A binder to the surface-adhesin protein E-like domain-containing protein from Propionivibrio faces a mixed chemical problem. The site combines strands bearing aromatic and aliphatic side chains with loops rich in carboxylates, and any polar group buried on binding must be compensated for the water it gives up.

Target sequence: MKISRRIAGVLLLLLASASARAEWQELSRFDDGMRVYVDRASVRREGDTGQVLHLVRWAEPQEEEGQPAYRSTVVRTVYDCINKRERYLSSLSFTGPMGDGIKVAADGQEAERWYTISEASMEEALWKVACQVR

The binder is a 120-residue nanobody (VHH) that starts as: QLQLVESGGGLVQAGGSLRLSCTASGFARVRGWFRQGPGKEREFVASIRRSGGRTYYADSVKGRFTISRDNAKNTLYLQMNSLKSEDTAVYYCAASKFGAMSWIGSYYYWGKGTRVTVSS

This is the structural model for those sequences.
């Protein structure tokens, strides 16, 4: 009885996690054909900071020495909600265009510095989402 | 650990030329030039794709500036011709561990910059 309830609970949590999918909402397009999307459900606030996932959809397959070509990159960035700054945390690159296919690269080397976010920039749009600012 | 060293900045008269260099160490590739003028936000200047050598330019510099790369030396160049007073800025080279084009947010490692002053 006790073991059966634990197994059922774990299965329900795993199924709920497996059914939760990123919903990529297009945020911007660039003249070179690159597009940026945001996952609004990924927002995490901690004190005066907010994190959000965004996705870069590359216009062309990106070829780097020592790995297969990738077509999208999911980026985690932390935002300073008080001073309007950003800091790169990590990224994952995928063979598919929308964070799909096979993961081909991971980078977890955080940026050492905060960078100021300019008005009317793509970074400001992401900052507004992460910090839940109108 | 990636380190970027820019050089080649200085004072030049309008209509003149300068060549900027950026030498990188480490595994990420230097791919872009950005600049920040007095009282202005940092803006894209030019980038070059590692594979195929495709180049991208801001409209304000097209036809005047040329980006190039020496992959063997891991060095990025910016040839700046027909300089205007509006080109006065600190110029930064930038790198990323993934692809990078015109969007500043795809770059996460920066040099200290080299100052370019264009006098009339």
């Amino acid at each position: 009885m006790k073991i059966s309830r634990r197994i059922a609970g774990v299965l329900l949590l795993l199924l709920a996690s497996a059914s939760a999918r990123a919903e990529w909402q297009e945020l911007s397009r660039f003249d070179d054909g690159m597009r940026v999307y945001v996952d609004r459900a990924s927002v995490r606030r901690e004190g005066d900071t907010g994190q959000v996932l965004h996705l870069v959809r590359w216009a062309e397959p990106q070829e780097e020495e020592g790995q297969p070509a990738y077509r999208s990159t999911v980026v985690r960035t932390v935002y300073d909600c008080i001073n309007k700054r950003e800091r790169y945390l990590s990224s994952l690159s995928f063979t598919g265009p929308m964070g799909d296919g096979i993961k081909v690269a991971a980078d977890g080397q955080e940026a050492e510095r905060w960078y100021t976010i300019s008005e009317a920039s793509m970074e400001e749009a992401l900052w507004k989402v992460a910090c839940q600012v109108r | 650990q990636l380190q970027l060293v820019e050089s080649g900045g200085g004072l030049v008269q309008a209509g003149g030329s300068l060549r900027l260099s950026c030498t990188a160490s480490g595994f990420a590739r230097v791919r872009g030039w950005f600049r920040q003028g007095p009282g202005k936000e940092r803006e894209f200047v030019a980038s070059i794709r590692r594979s195929g050598g495709r180049t991208y330019y801001a409209d304000s510099v097209k036809g005047r500036f040329t980006i190039s790369r020496d992959n063997a030396k891991n060095t990025l160049y910016l040839q700046m011709n027909s300089l205007k007073s509006e080109d006065t800025a600190v110029y930064y080279c930038a790198a990323s561990k993934f692809g990078a084009m015109s969007w500043i947010g795809s770059y996460y490692y920066w040099g200290k910059g080299t100052r370019v002053t264009v006098s009339s």

Residues are numbered sequentially along each chain, without an antibody numbering scheme. Every structure here, and every gain, loss or tie in binding, is estimated by computation rather than measured. Each mutant is built on the current lead, the best design up to that point, and compared with it.

## Mutant 1: G99->V

The starting design has no reliably modelled pose, so the partners of its G99 are unknown. Following G99->V, the binder is predicted to bind less tightly. The mutant cannot be placed reliably either, leaving no contacts to explain the loss. Glycine stays.

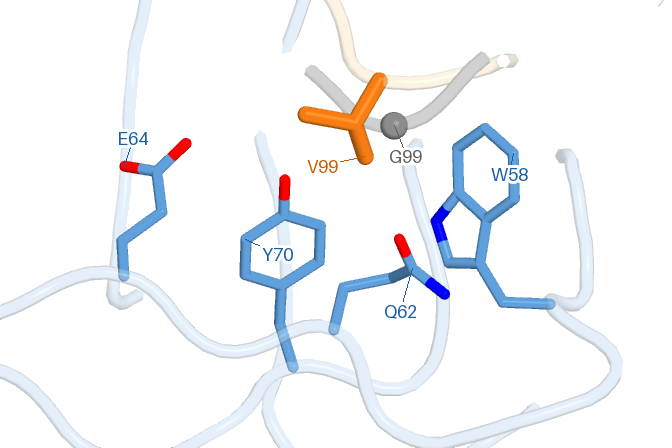
G99->V near target W58, Q62, E64 and Y70, with the old residue gray, the new one orange and the target's residues blue. These views use one predicted model apiece and draw its polar contacts as dashes; a bond that most other predictions lack is treated as absent in the text.

## Mutant 2: Y56->K + K97->R

Neither Y56 nor K97 of the binder has assignable contacts. The Y56->K + K97->R mutant is predicted to bind more avidly, and becomes the current lead. A defined pose emerges: K56 forms a salt bridge with target D32, while R97 lies against target Y88, pairs with D107 and hydrogen-bonds to the Q109 backbone. Both plausibly complement the acidic loops, but their contributions cannot be separated.

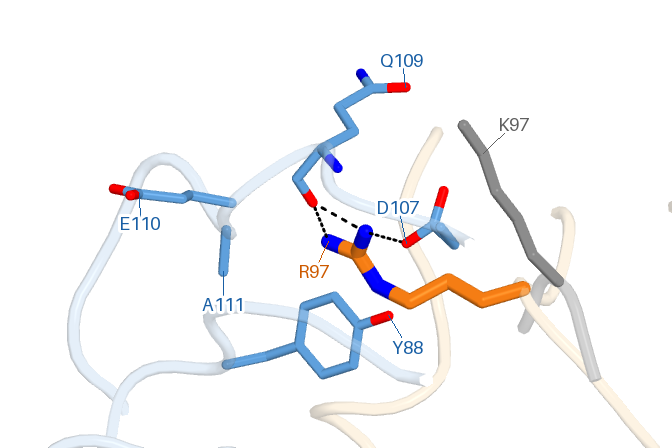
K97->R beside target Y88, D107 and Q109.

## Mutant 3: W103->S

Binder W103 rests against target H54, V75, E86, Y88 and E123, hydrogen-bonding to both glutamates. In the model, W103->S performs far worse than the current lead and is dropped. No dependable pose remains, probably because serine cannot replace an indole that supplies both a broad surface and a hydrogen-bond donor.

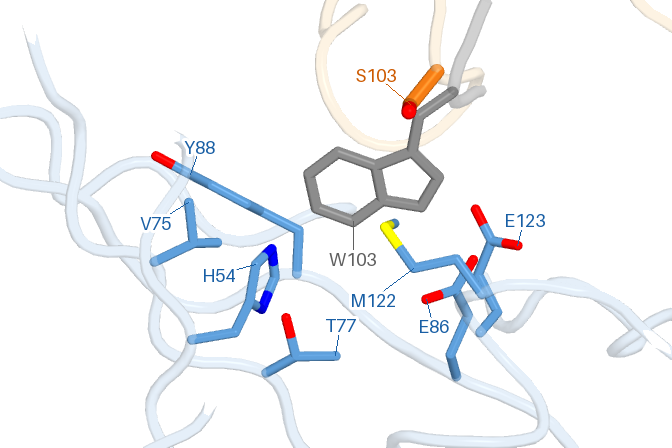
W103->S laid onto the earlier pose, among target H54, V75, E86, Y88 and E123.

## Mutant 4: F27->Y + G99->Y

Binder F27 grazes target E65, and the G99 backbone hydrogen-bonds to target Y70. Predicted affinity following F27->Y + G99->Y turns out much lower, so neither is kept. The pose becomes uncertain. Crowding at position 99 would fit the valine result, although F27->Y may contribute.

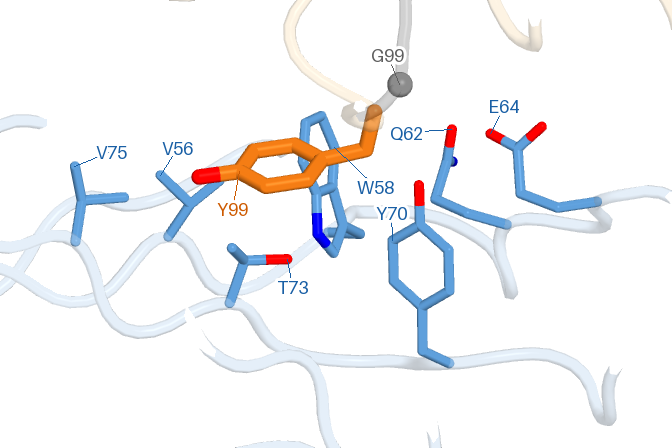
G99->Y laid onto the earlier pose, near target W58, Q62 and Y70.

## Mutant 5: R97->E

R97->E reverses the charge facing target Y88, D107 and Q109. This mutant is expected to be a far weaker binder than the current lead, which stands. It has no trustworthy pose, presumably because attraction to D107 becomes repulsion.

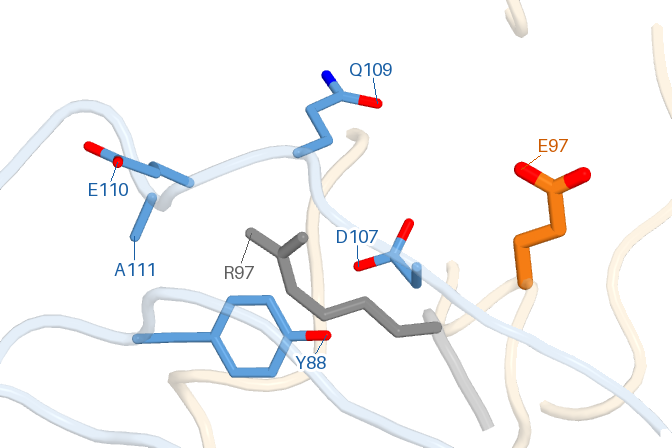
R97->E laid onto the earlier pose, beside target Y88, D107 and Q109.

## Mutant 6: M101->Y

Binder M101 sits against target M34 and W58. Following M101->Y, the binder is predicted to bind much more tightly, and the mutation is carried forward. Tyrosine keeps both contacts and adds target F30. Its rigid ring probably fills this hydrophobic patch better than a slender, flexible methionine.

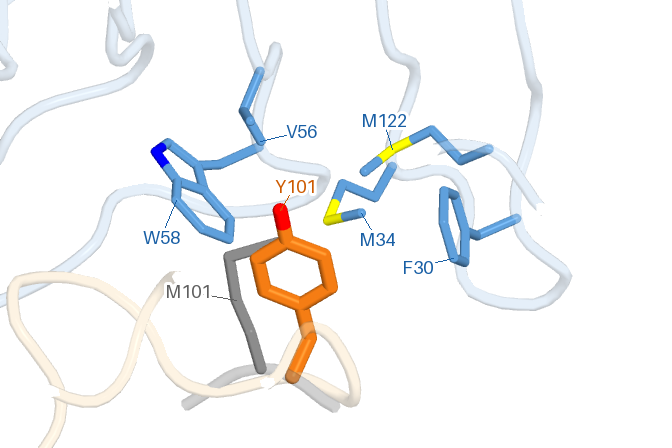
M101->Y among target F30, M34 and W58.

## Mutant 7: F98->M

Binder F98 nestles among target W58, Y70, T73, V75 and S91. The F98->M mutant is expected to bind far less avidly than the current lead and is set aside. Methionine loses Y70 and S91, suggesting that hydrophobicity is insufficient without the ring's breadth.

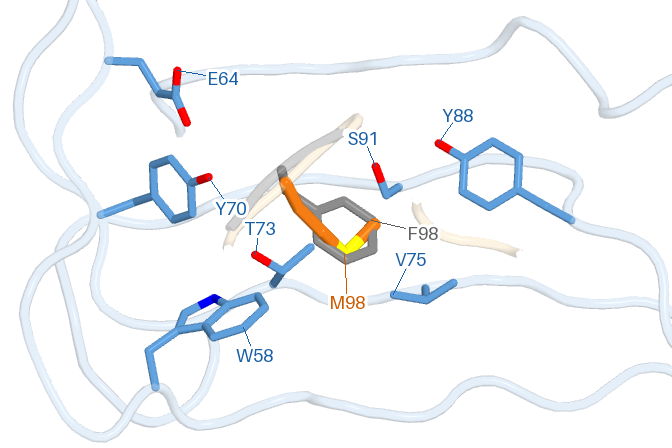
F98->M among target W58, Y70, T73, V75 and S91.

## Mutant 8: R97->G

R97->G removes the side chain that engages target Y88, D107 and Q109. The mutant performs far worse by computation, so arginine stays. Glycine only brushes D107, and the pose shifts. Binder R49 gains hydrogen bonds to target Q62 and E63, but binder R31 and F98 lose target E64 and Y70, respectively. Arginine thus appears to help orient the whole interface.

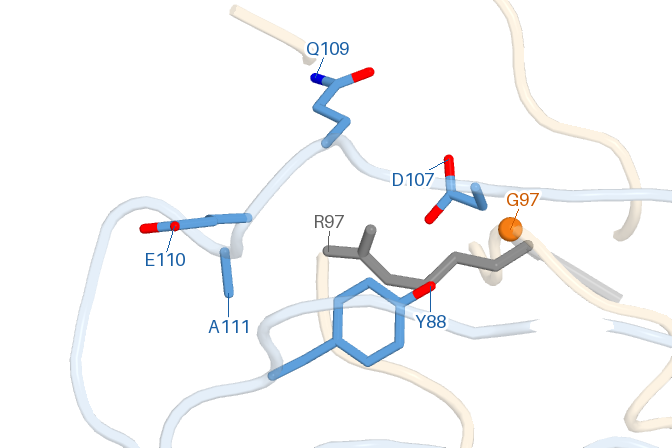
R97->G beside target Y88, D107 and Q109.

## Mutant 9: R54->G

Binder R54 lies against target E60 in a salt bridge. Computed affinity following R54->G turns out higher, making this the current lead. Glycine has no persistent target contact, but binder R49 now settles against E60. Removing R54 may relieve crowding among neighbouring arginines, outweighing the lost bridge.

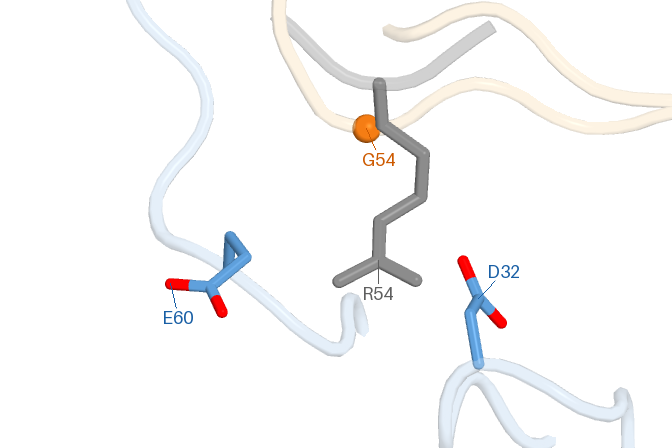
R54->G near target D32 and E60.

## Mutant 10: R50->W + K56->Y

Binder R50 and K56 form salt bridges with target E65 and D32, respectively. The R50->W + K56->Y mutant is modelled as a much weaker binder and is discarded. W50 only skims target E63, and Y56 skims target D32 and M34. Binder R49 leaves target E60 to pair with D32, apparently too little compensation for two lost charge pairs.

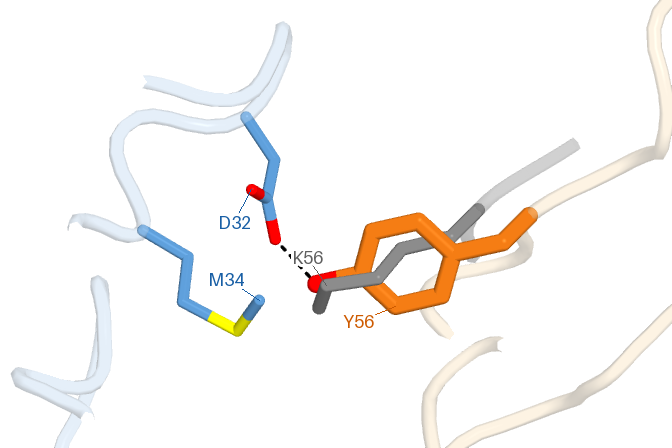
K56->Y near target D32 and M34.

## Mutant 11: R97->W + G99->E

Binder R97 engages target Y88, D107 and Q109, while the G99 backbone hydrogen-bonds to target Y70. Following R97->W + G99->E, the binder is expected to bind far less tightly, and neither mutation is retained. No clear pose survives. Added bulk and a more negative charge near acidic loops are both plausible causes.

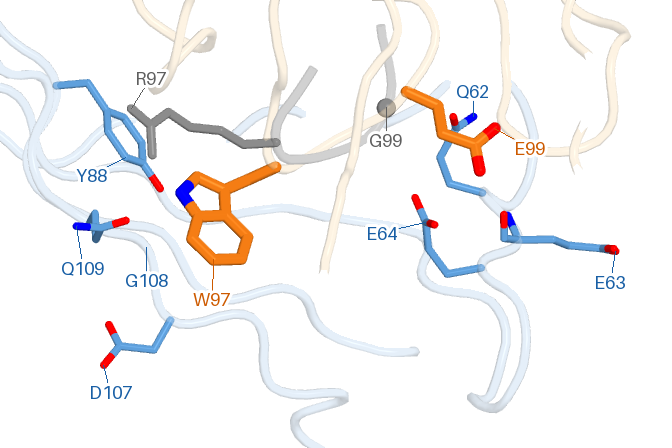
R97->W + G99->E near target E64, Y88 and D107.

## Mutant 12: R49->N + R50->Y

Binder R49 contacts target E60 and Q62, and R50 pairs with target E65. The R49->N + R50->Y mutant is predicted to bind about as well as the current lead, which is kept. N49 hydrogen-bonds to E60, while Y50 leans on E65 and hydrogen-bonds to it. Neutral donors seem able to stand in for charges here.

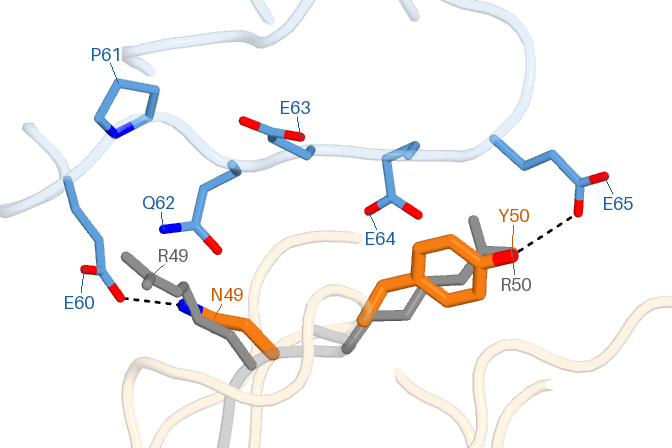
R49->N + R50->Y along the target loop from E60 to E65.

## Mutant 13: F98->Y

F98->Y adds a hydroxyl to the ring surrounded by target W58, Y70, T73, V75 and S91. The mutant is predicted to perform far worse and is not adopted. The pose shifts and the ring loses Y70. Binder Y101 also loses target F30 and V56, and binder K62 its salt bridge with target D31. The pocket probably cannot accommodate the hydroxyl.

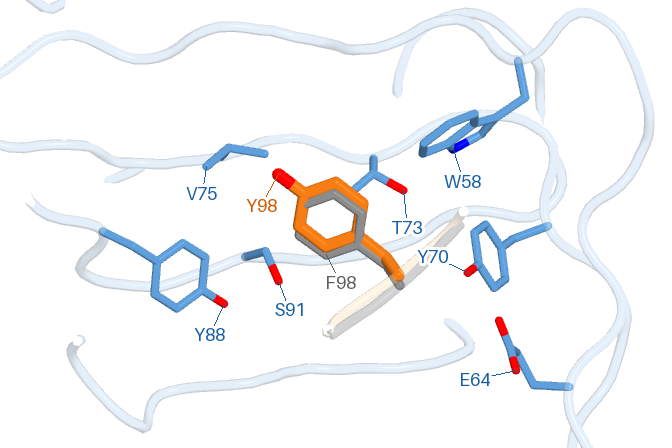
F98->Y among target W58, Y70, T73, V75 and S91.

## Mutant 14: I104->M

Binder I104 rests on target Y115. Modelled affinity following I104->M turns out much lower, so isoleucine remains. Methionine leaves Y115 and scarcely reaches target E86 and E123. Although binder W110 picks up Y115, contacts with target F30, D31 and E60 disappear. The stiffer, branched isoleucine may seat the binder better.

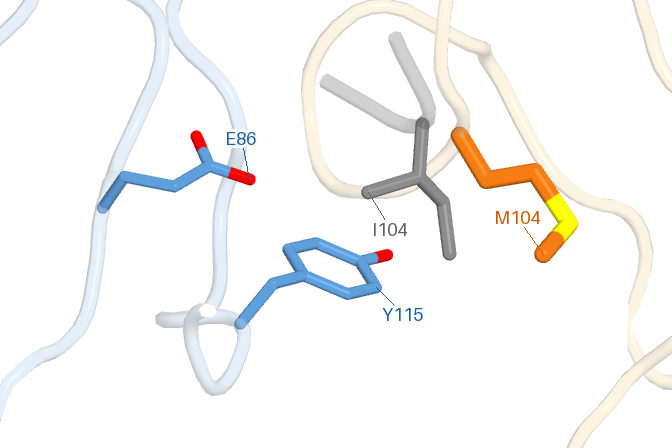
I104->M near target E86 and Y115.

## Mutant 15: R31->G

Binder R31 forms a salt bridge with target E64. The R31->G mutant is predicted to be a far weaker binder and is dropped. Glycine makes no lasting contact, and binder K62 and Y101 lose partners too. Both the missing charge and a looser backbone could contribute.

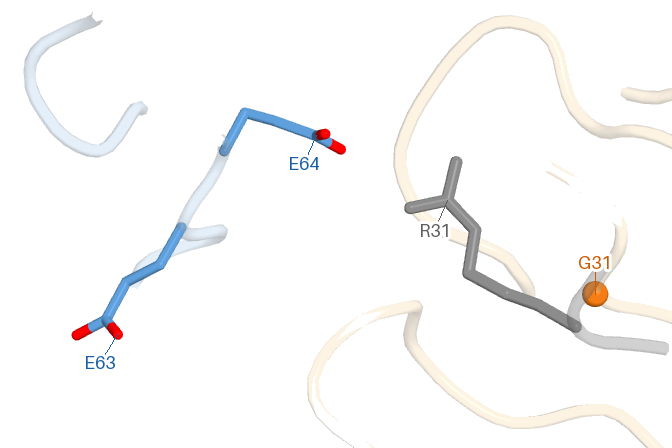
R31->G near target E63 and E64.

## Mutant 16: F98->M

F98->M recurs, now in a binder carrying Y101 and G54, where F98 still touches target W58, Y70, T73, V75 and S91. The mutant is predicted to bind less avidly than the current lead, so phenylalanine stays. Methionine again misses Y70 and S91, and binder Y101 loses target F30, suggesting that the two rings support each other's fit.

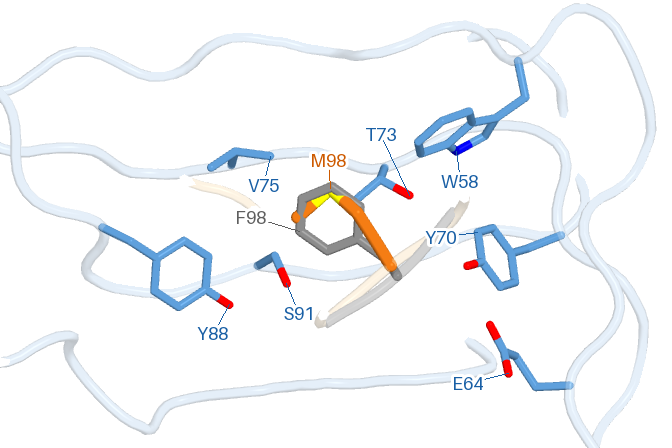
F98->M beside target W58, Y70, T73, V75 and S91.

## What the target asks of a binder

The best design overall is mutant 9, carrying R54->G + Y56->K + K97->R + M101->Y. It has a confidently modelled interface and is predicted to bind far better than the start.

Final sequence: QLQLVESGGGLVQAGGSLRLSCTASGFARVRGWFRQGPGKEREFVASIRRSGGGTKYADSVKGRFTISRDNAKNTLYLQMNSLKSEDTAVYYCAASRFGAYSWIGSYYYWGKGTRVTVSS

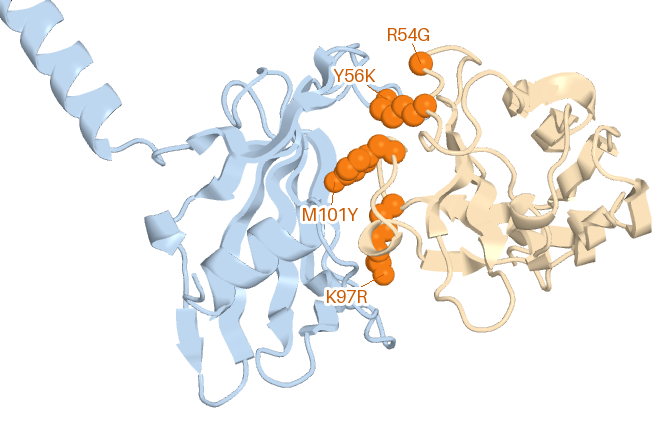
The final complex, with the target pale blue, the binder pale orange and the side chains that differ from the start as orange spheres.

The predictions favor an aromatic core on the binder: F98 against target W58 and Y70, Y101 over target F30 and M34, and W103 among target H54, E86 and Y88. Beside these they favor glycine at 99 and the branched I104 against target Y115.

Around this core they favor positive side chains facing particular carboxylates, with binder R97, R31 and K56 meeting target D107, E64 and D32, respectively, though K56 is tested only in double mutants. Binder positions 49 and 50 accept either arginines or the neutral asparagine and tyrosine pair, and position 54 does better with glycine than arginine, so a salt bridge is not automatically worth keeping. The predictions argue against removing the charges at 31 or 97, enlarging 99, shrinking 103, and even the conservative-looking replacements tried at 98 and 104.